# A helical minibinder against a sigma factor region 4 domain

This site asks a binder to cover a nonpolar stretch of helices while coping with the arginines, lysines and glutamates around it. The target is an RNA polymerase sigma factor 70 region 4 type 2 domain-containing protein from Dyella japonica DSM 16301. Every structure and binding outcome here came from prediction, with nothing measured in the laboratory.

Target sequence: MKTRSHREQDTEAMDRLLLKRIADGDRDALATLYYNYHERLCEFLYRLTRHAEIIDEVINECFWVVWQKASEFRQASPVSISILGIAYRAGLKALHRRGAELIDGDCFTQDLTPAPNAGKHCQLRDRITHGLARLTADQRLVFELVYGAGHSLDDIATITGIPLCTVKARLLQAKASLRHVLPFLAGD

Starting binder, 65 residues: MSDDSILYFLAILISMFAEDGKLTLEDLDEIEEFINEAAGSATPPIYQYAMTVAKIQRRRLEAEQ

In silico complex, binder last:
Amino acid sequence: MKTRSHREQDTEAMDRLLLKRIADGDRDALATLYYNYHERLCEFLYRLTRHAEIIDEVINECFWVVWQKASEFRQASPVSISILGIAYRAGLKALHRRGAELIDGDCFTQDLTPAPNAGKHCQLRDRITHGLARLTADQRLVFELVYGAGHSLDDIATITGIPLCTVKARLLQAKASLRHVLPFLAGD
Amino acid sequence: MSDDSILYFLAILISMFAEDGKLTLEDLDEIEEFINEAAGSATPPIYQYAMTVAKIQRRRLEAEQ
Repeated sequence: MKTRSHREQDTEAMDRLLLKRIADGDRDALATLYYNYHERLCEFLYRLTRHAEIIDEVINECFWVVWQKASEFRQASPVSISILGIAYRAGLKALHRRGAELIDGDCFTQDLTPAPNAGKHCQLRDRITHGLARLTADQRLVFELVYGAGHSLDDIATITGIPLCTVKARLLQAKASLRHVLPFLAGD
Repeated sequence: MSDDSILYFLAILISMFAEDGKLTLEDLDEIEEFINEAAGSATPPIYQYAMTVAKIQRRRLEAEQ
């Protein structure tokens, strides 16, 4: 039985072969790579954009870039990380085209203070909403990629193009902001 | 904010709070009740994910007692 690390090496080798075929104009190789990554990209792009309705368009834009730049993929990064990097940039572009009203914690213009008659479950929803509102979109993404998707900080830096020290600082800032919510949830 | 978004973020918060040692069984009681009430409006995979994360942390805390 192959280990997870060995399986990742096999997948990387297969992806490299697909990229070589794509660089030679092989549309079947492009379709194969597209199907291999579709579910993973849906998950990643939902974390980034929060809008399922734009995900297919962004994936298509991502694979248009893969088609155009297949010969330019660097050996220093795994193909999977490079594809996520392309998807990241395409997703941000899609968010900018659709404006700030797409999901973005920075765009809360009004504190979501609890209503006077907030019940138990309304209070928890308000605390979670308030905690999310304290994060910038950049901080939230790093926090979610670490704890939700299990990415290393190095992978996140490669995907986003952001220096590792900045990725680390964003994680620490997100945790610091959410620690104020944590004592409140834990009863101080 | 949709129930899916709230439950997803809640699952991530549970993981962070547990790592920091700030999660209590009382917190988990409230959290699980909230997840159960949201189950009717959340997609099944999301509420199952959130509940699984909560149950794992409850078992861990109970074992520490």

At the start, the binder's first helix laid Ile6, Phe9, Leu10, Ile12, Leu13, Met16 and Phe17 along the target, while its second helix placed Phe34 against target His121, Leu124 and Arg125. All mutations were made in the binder, and each trial was compared with the parent sequence, meaning the best design up to that point.

## The nonpolar face

Trial 1 combined Ile6Trp and Met16Trp and was predicted to destabilize the complex severely. Ile6 had rested on target Arg125 and Ile128, and Met16 among target Phe143, Tyr147, Lys175 and Leu178. The variant could not be placed reliably on the target. An indole may have been too bulky at either position.

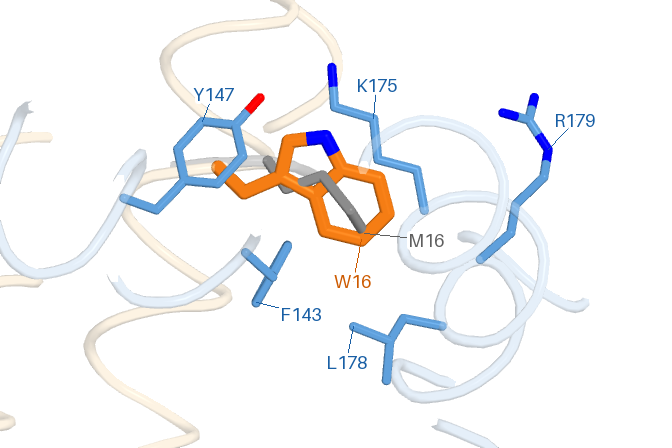
Met16Trp near target Phe143, Tyr147, Lys175 and Leu178, with the old side chain gray, the new one orange and target residues blue. In every panel, a dashed line is a polar contact in that particular model; the description keeps to bonds found in a majority of the models.

Trial 2, Phe9Met with Phe34Met, was expected to be a much weaker binder. Phe9 had touched target Leu132, and Phe34 had covered the patch around target Leu124. No dependable binding arrangement emerged. Methionine is nonpolar but lacks a rigid, flat ring, which may have mattered at one or both sites.

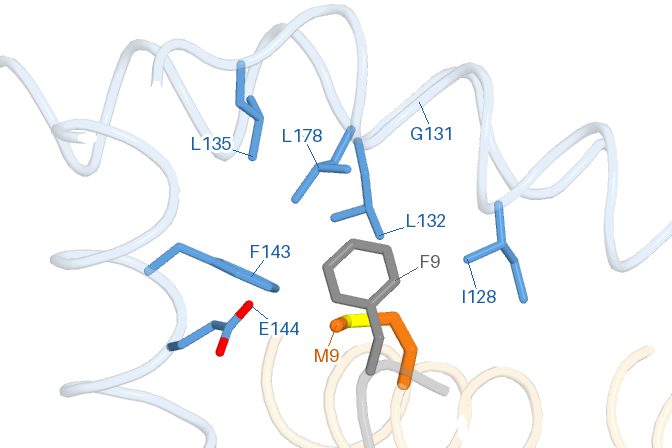
Phe9Met beside target Ile128, Leu132, Phe143 and Leu178.

## Around target His121, Tyr147 and Ile128

With Ser2Leu and Glu33Trp in trial 3, predicted binding was weaker. Leu2 gained a contact with target Arg125, and Trp33 reached target Lys120 as well as His121. However, binder Asp3 lost its salt bridge to Arg125, and binder Glu37 its hydrogen bond to His121. The added packing apparently did not repay these polar losses.

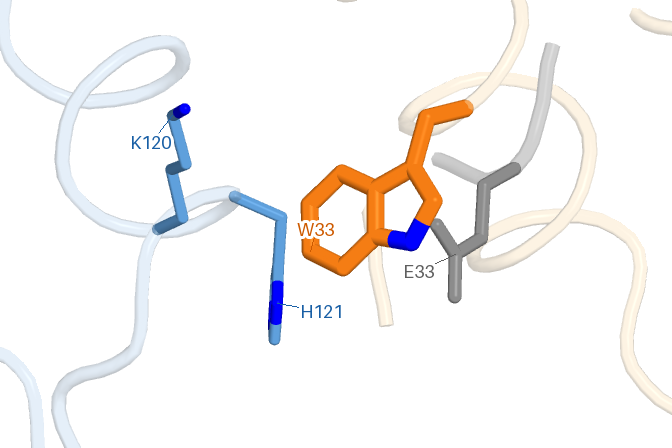
Glu33Trp next to target Lys120 and His121.

Trial 4 introduced Ser15Arg and Glu37Arg, a pair predicted to stabilize the complex. Ser15 had only grazed target Tyr147, whereas the longer Arg15 lay against it and hydrogen-bonded to its backbone. Arg37 gave up the glutamate's hold on target His121. The contacts pointed to Arg15, though it was not tested alone. Both mutations entered the parent sequence.

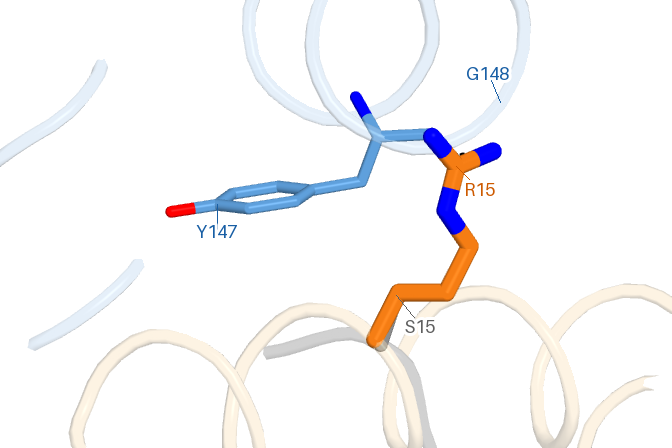
Ser15Arg beside target Tyr147 and Gly148.

Leu10Val and Thr24Gln, in trial 5, were predicted to be damaging. Leu10 had packed against target Ile128, which the shorter valine scarcely reached, and position 24 made no lasting contact in either form. Lost reach was the likelier cause, despite a new contact between binder Asp27 and target Phe184.

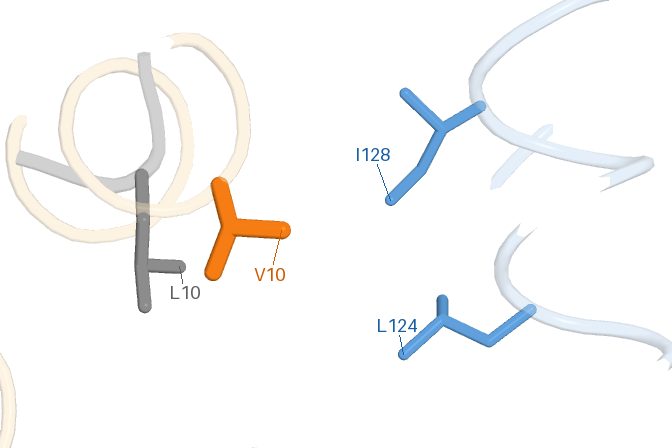
Leu10Val facing target Leu124 and Ile128.

## The ends of the first helix

Trial 6 brought together Ser5Asp, Ile12Ala and Phe17His, and predicted binding was stronger. Ser5 had been unengaged, but Asp5 formed a salt bridge with target Arg50 and a hydrogen bond with target Tyr46. Ala12 still met target Phe143 and Tyr147, losing the contact with Gly148. His17 kept the phenylalanine's packing on target Leu182, extended it to Arg179 and Pro183, and hydrogen-bonded to the backbone of Leu178 and Arg179. A polar ring plausibly suits the end of a target helix, where backbone groups lack partners. The contributions could not be separated, and all three mutations were kept.

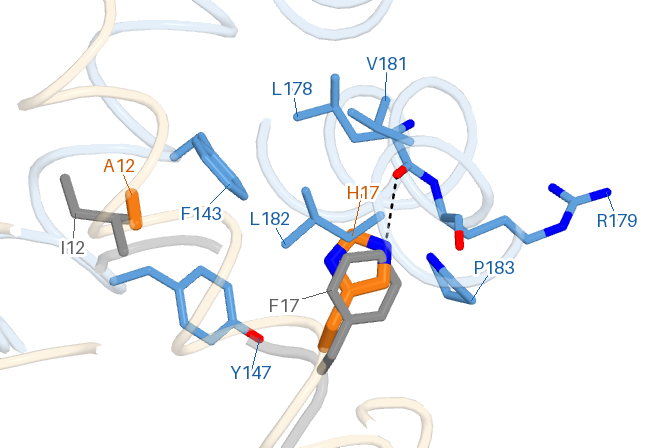
Phe17His and Ile12Ala with target Phe143, Tyr147, Leu178, Arg179 and Leu182.

Trial 7 paired Lys22Leu with Ala38Leu and was predicted to be advantageous. Lys22 had brushed target Pro183, while Leu22 settled against target Arg179, probably helped by removing a positive charge near that arginine. Leu38 only skimmed target Arg125, although binder Phe34 and Arg37 gained packing on target His121. Both leucines were carried forward.

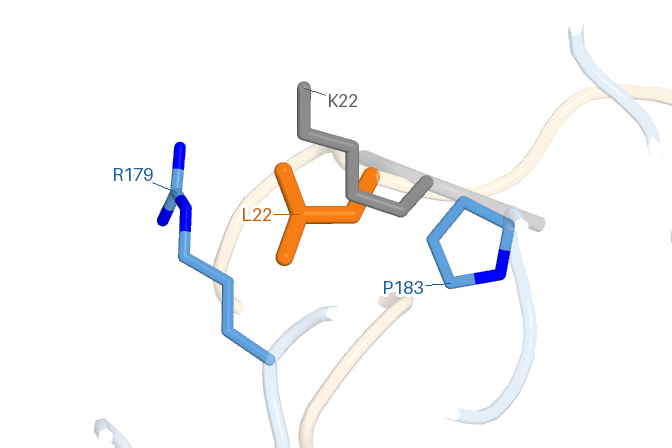
Lys22Leu near target Arg179 and Pro183.

## The Leu132 pocket and the target arginines

In trial 8, Phe9Leu and Asp20Glu were predicted to be tolerated, with no clear gain, so the parent sequence stood. By then Phe9 touched target Ile128, Leu132, Phe143, Glu144 and Leu178, of which leucine retained Leu132 and Glu144. Glu20 preserved the salt bridge to target Lys175 and added packing against it. Either the ring was dispensable here or the longer acid offset its loss.

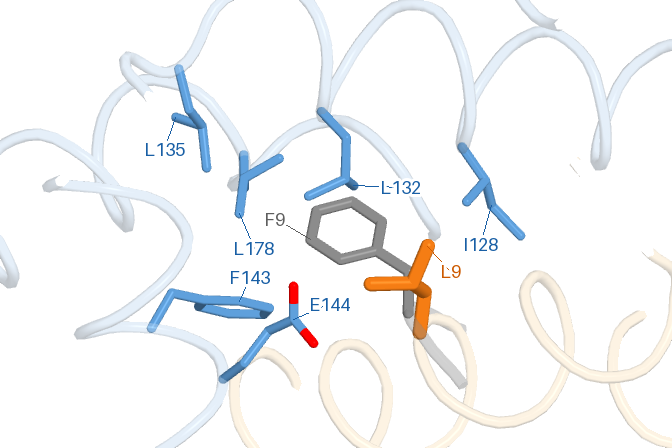
Phe9Leu among target Ile128, Leu132, Phe143, Glu144 and Leu178.

Trial 9 carried Asp3Asn, Leu22Arg and Phe34Met, and predicted binding was far weaker. Asn3 reduced the salt bridge with target Arg125 to a hydrogen bond. Arg22 put positive charge beside target Arg179, and binder His17 lost its backbone hydrogen bonds in the same area. Met34 no longer touched target His121. Any of these could have contributed, though Phe34Met had also featured in the steep decline of trial 2.

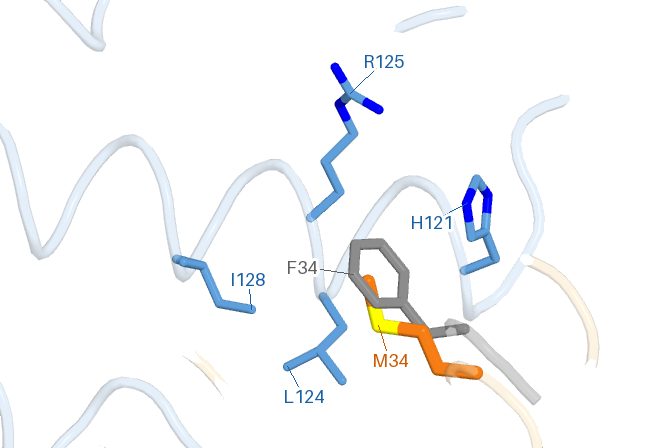
Phe34Met against target His121, Leu124, Arg125 and Ile128.

Trial 10 tested Phe9Asn, Met16Thr and Tyr49Ala, which together were predicted to destabilize the complex. Asn9 kept only target Leu132, Thr16 fell short of target Leu178, and Ala49 could not replace the tyrosine's hydrogen bond to the backbone of target Gly148. Small polar side chains probably covered this nonpolar surface poorly.

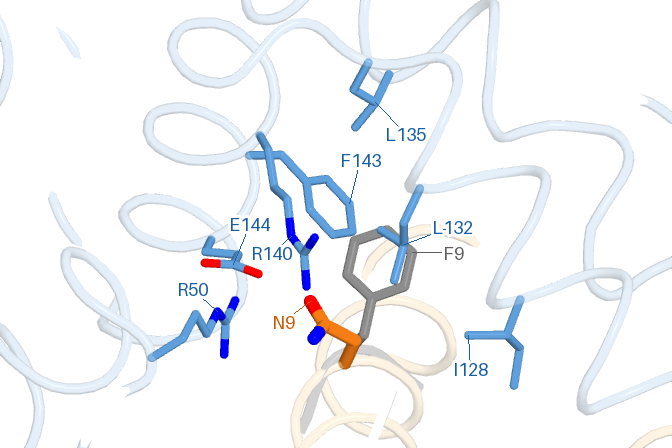
Phe9Asn near target Ile128, Leu132, Phe143 and Glu144.

## The charged rim and the Tyr147 pocket

The trial 11 variant, Glu30Gly with Ile46Lys, was expected to be a stronger binder. Binder Ile46 had made no steady contact, but Lys46 reached from the third helix to form a salt bridge with target Glu43. Binder Asp5 exchanged its hydrogen bond to target Tyr46 for a salt bridge with Arg47, and binder Tyr8 hydrogen-bonded to target Glu144. These gains may have outweighed the loss of Glu30's salt bridge to target Lys120 and some Phe9 packing. The contacts showed no direct benefit from glycine. Both mutations joined the parent sequence.

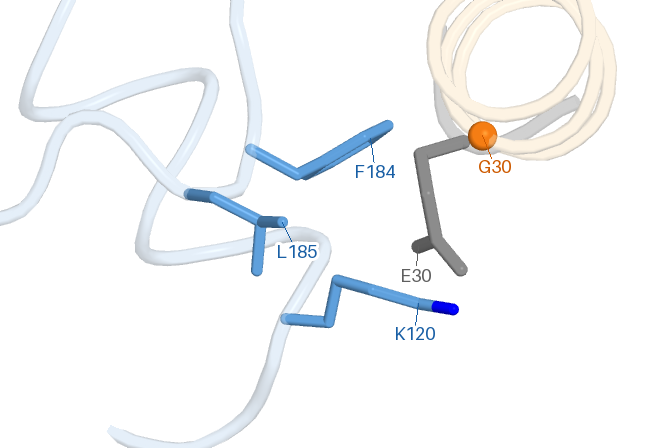
Glu30Gly near target Lys120, Phe184 and Leu185.

Ile6Met and Glu33Met left predicted binding essentially unchanged in trial 12 and were not adopted. Met6 packed on target Arg125 and Ile128 as isoleucine had, while Met33 largely withdrew from target His121. Position 6 seemed able to accept another nonpolar side chain of similar size.

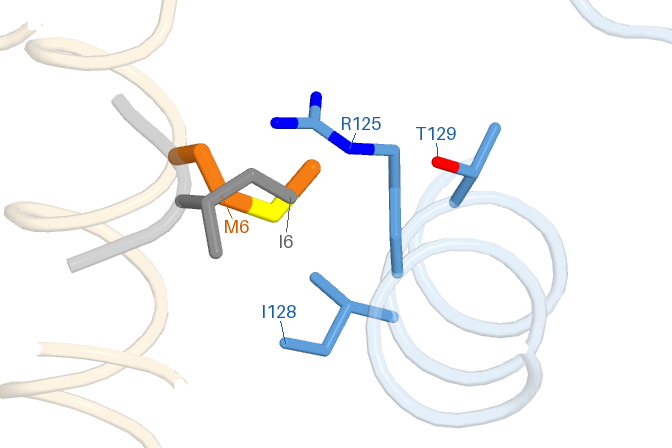
Ile6Met beside target Arg125, Ile128 and Thr129.

Trial 13, Met16Phe with Glu33Arg, was predicted to be neutral, and the parent sequence was retained. Phe16 kept the methionine's partners and added target Arg179, while Arg33 left target His121. Binder Arg15 and Tyr49 gained hydrogen bonds to the backbone of target Gly148, but binder Glu19 lost its salt bridge to target Lys175. The pocket evidently had room for a phenyl ring.

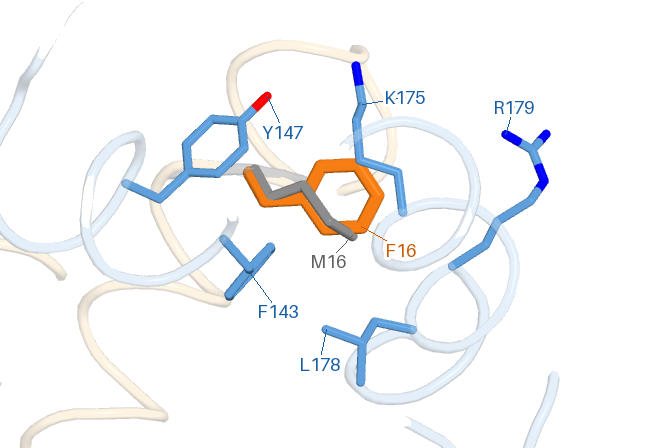
Met16Phe with target Phe143, Tyr147, Lys175, Leu178 and Arg179.

Trial 14 combined Met16Phe with Arg37Glu, and predicted binding was weaker. Phe16 made the same contacts as in trial 13, and Glu37 packed and hydrogen-bonded with target His121 just as Arg37 had. Elsewhere, binder Asp5 lost its salt bridge to target Arg47, and binder Tyr8 disengaged from target Glu144. Trials 4 and 13 together cast suspicion on Glu37, although its own contacts did not explain the decline.

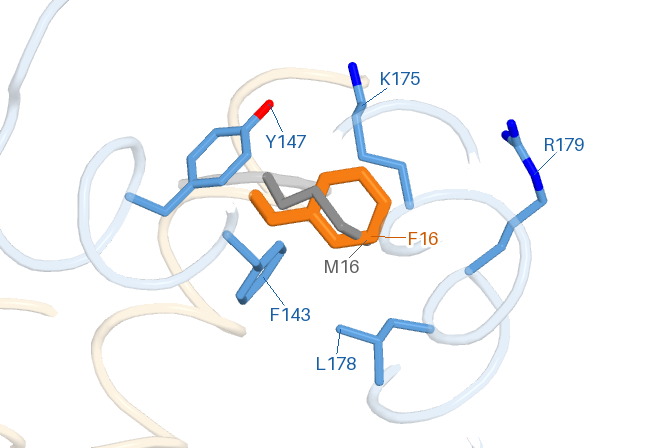
Met16Phe in this variant, surrounded by target Phe143, Tyr147, Lys175, Leu178 and Arg179.

Asp3Arg, Met16Arg and Phe34Tyr, in trial 15, were predicted to be severely damaging. No trustworthy bound structure was obtained. Judging from the parent sequence's contacts, Arg3 would face target Arg125 in place of a salt bridge, Arg16 would bring charge into a largely nonpolar pocket beside target Lys175, and Tyr34 would add a hydroxyl near target Leu124. Their separate costs remained unknown.

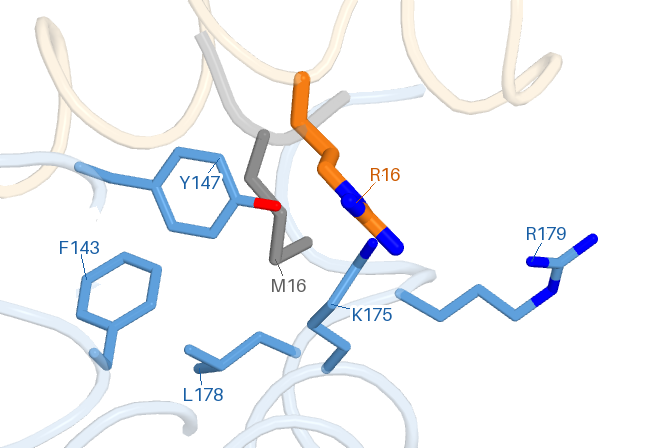
Met16Arg laid onto the earlier design's pose, near target Phe143, Tyr147, Lys175, Leu178 and Arg179.

## What the target wants from a binder

The best design came from trial 11 and carried Ser5Asp, Ile12Ala, Ser15Arg, Phe17His, Lys22Leu, Glu30Gly, Glu37Arg, Ala38Leu and Ile46Lys. Its interface was modelled with confidence, and its predicted binding was far stronger than that of the starting binder.

Final sequence: MSDDDILYFLAALIRMHAEDGLLTLEDLDGIEEFINRLAGSATPPKYQYAMTVAKIQRRRLEAEQ

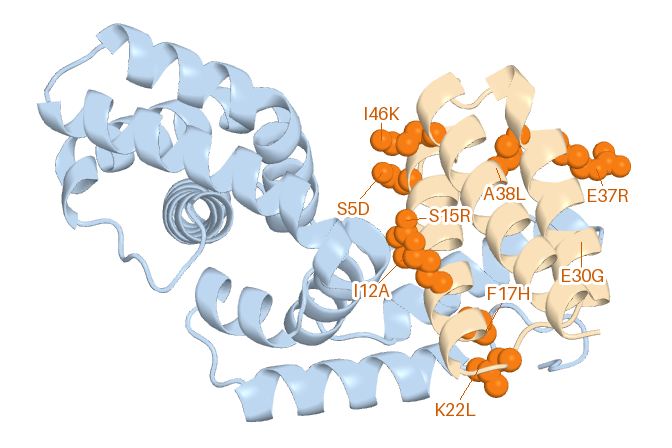
The final complex, with the target pale blue, the binder pale orange and side chains that differ from the start as orange spheres.

The predictions favored a nonpolar first-helix face over target Ile128, Leu132, Phe143, Leu178 and Leu182. In the binder, that meant Ile or Met at 6, Phe or possibly Leu at 9, Leu at 10 and 13, and Met or possibly Phe at 16, with Ala sufficient at 12. On the second helix, Phe34 was worth keeping, since every variant that replaced it had much weaker predicted binding, though always alongside other mutations.

Around this core, they favored acids at binder positions 3, 5 and 19–20, facing target Arg125, Arg47 with Arg50, and Lys175 respectively, and Lys46 facing target Glu43. Binder Arg15 and His17 supplied hydrogen bonds to the target backbone, Leu22 packed on target Arg179, and Arg appeared preferable to Glu at 37.

With the caution that no mutation was tested singly, the predictions argued against positive charge at binder positions 3, 16 and 22, small polar residues at 9 and 16, a shorter side chain at 10, and tryptophan at 6, 16 or 33.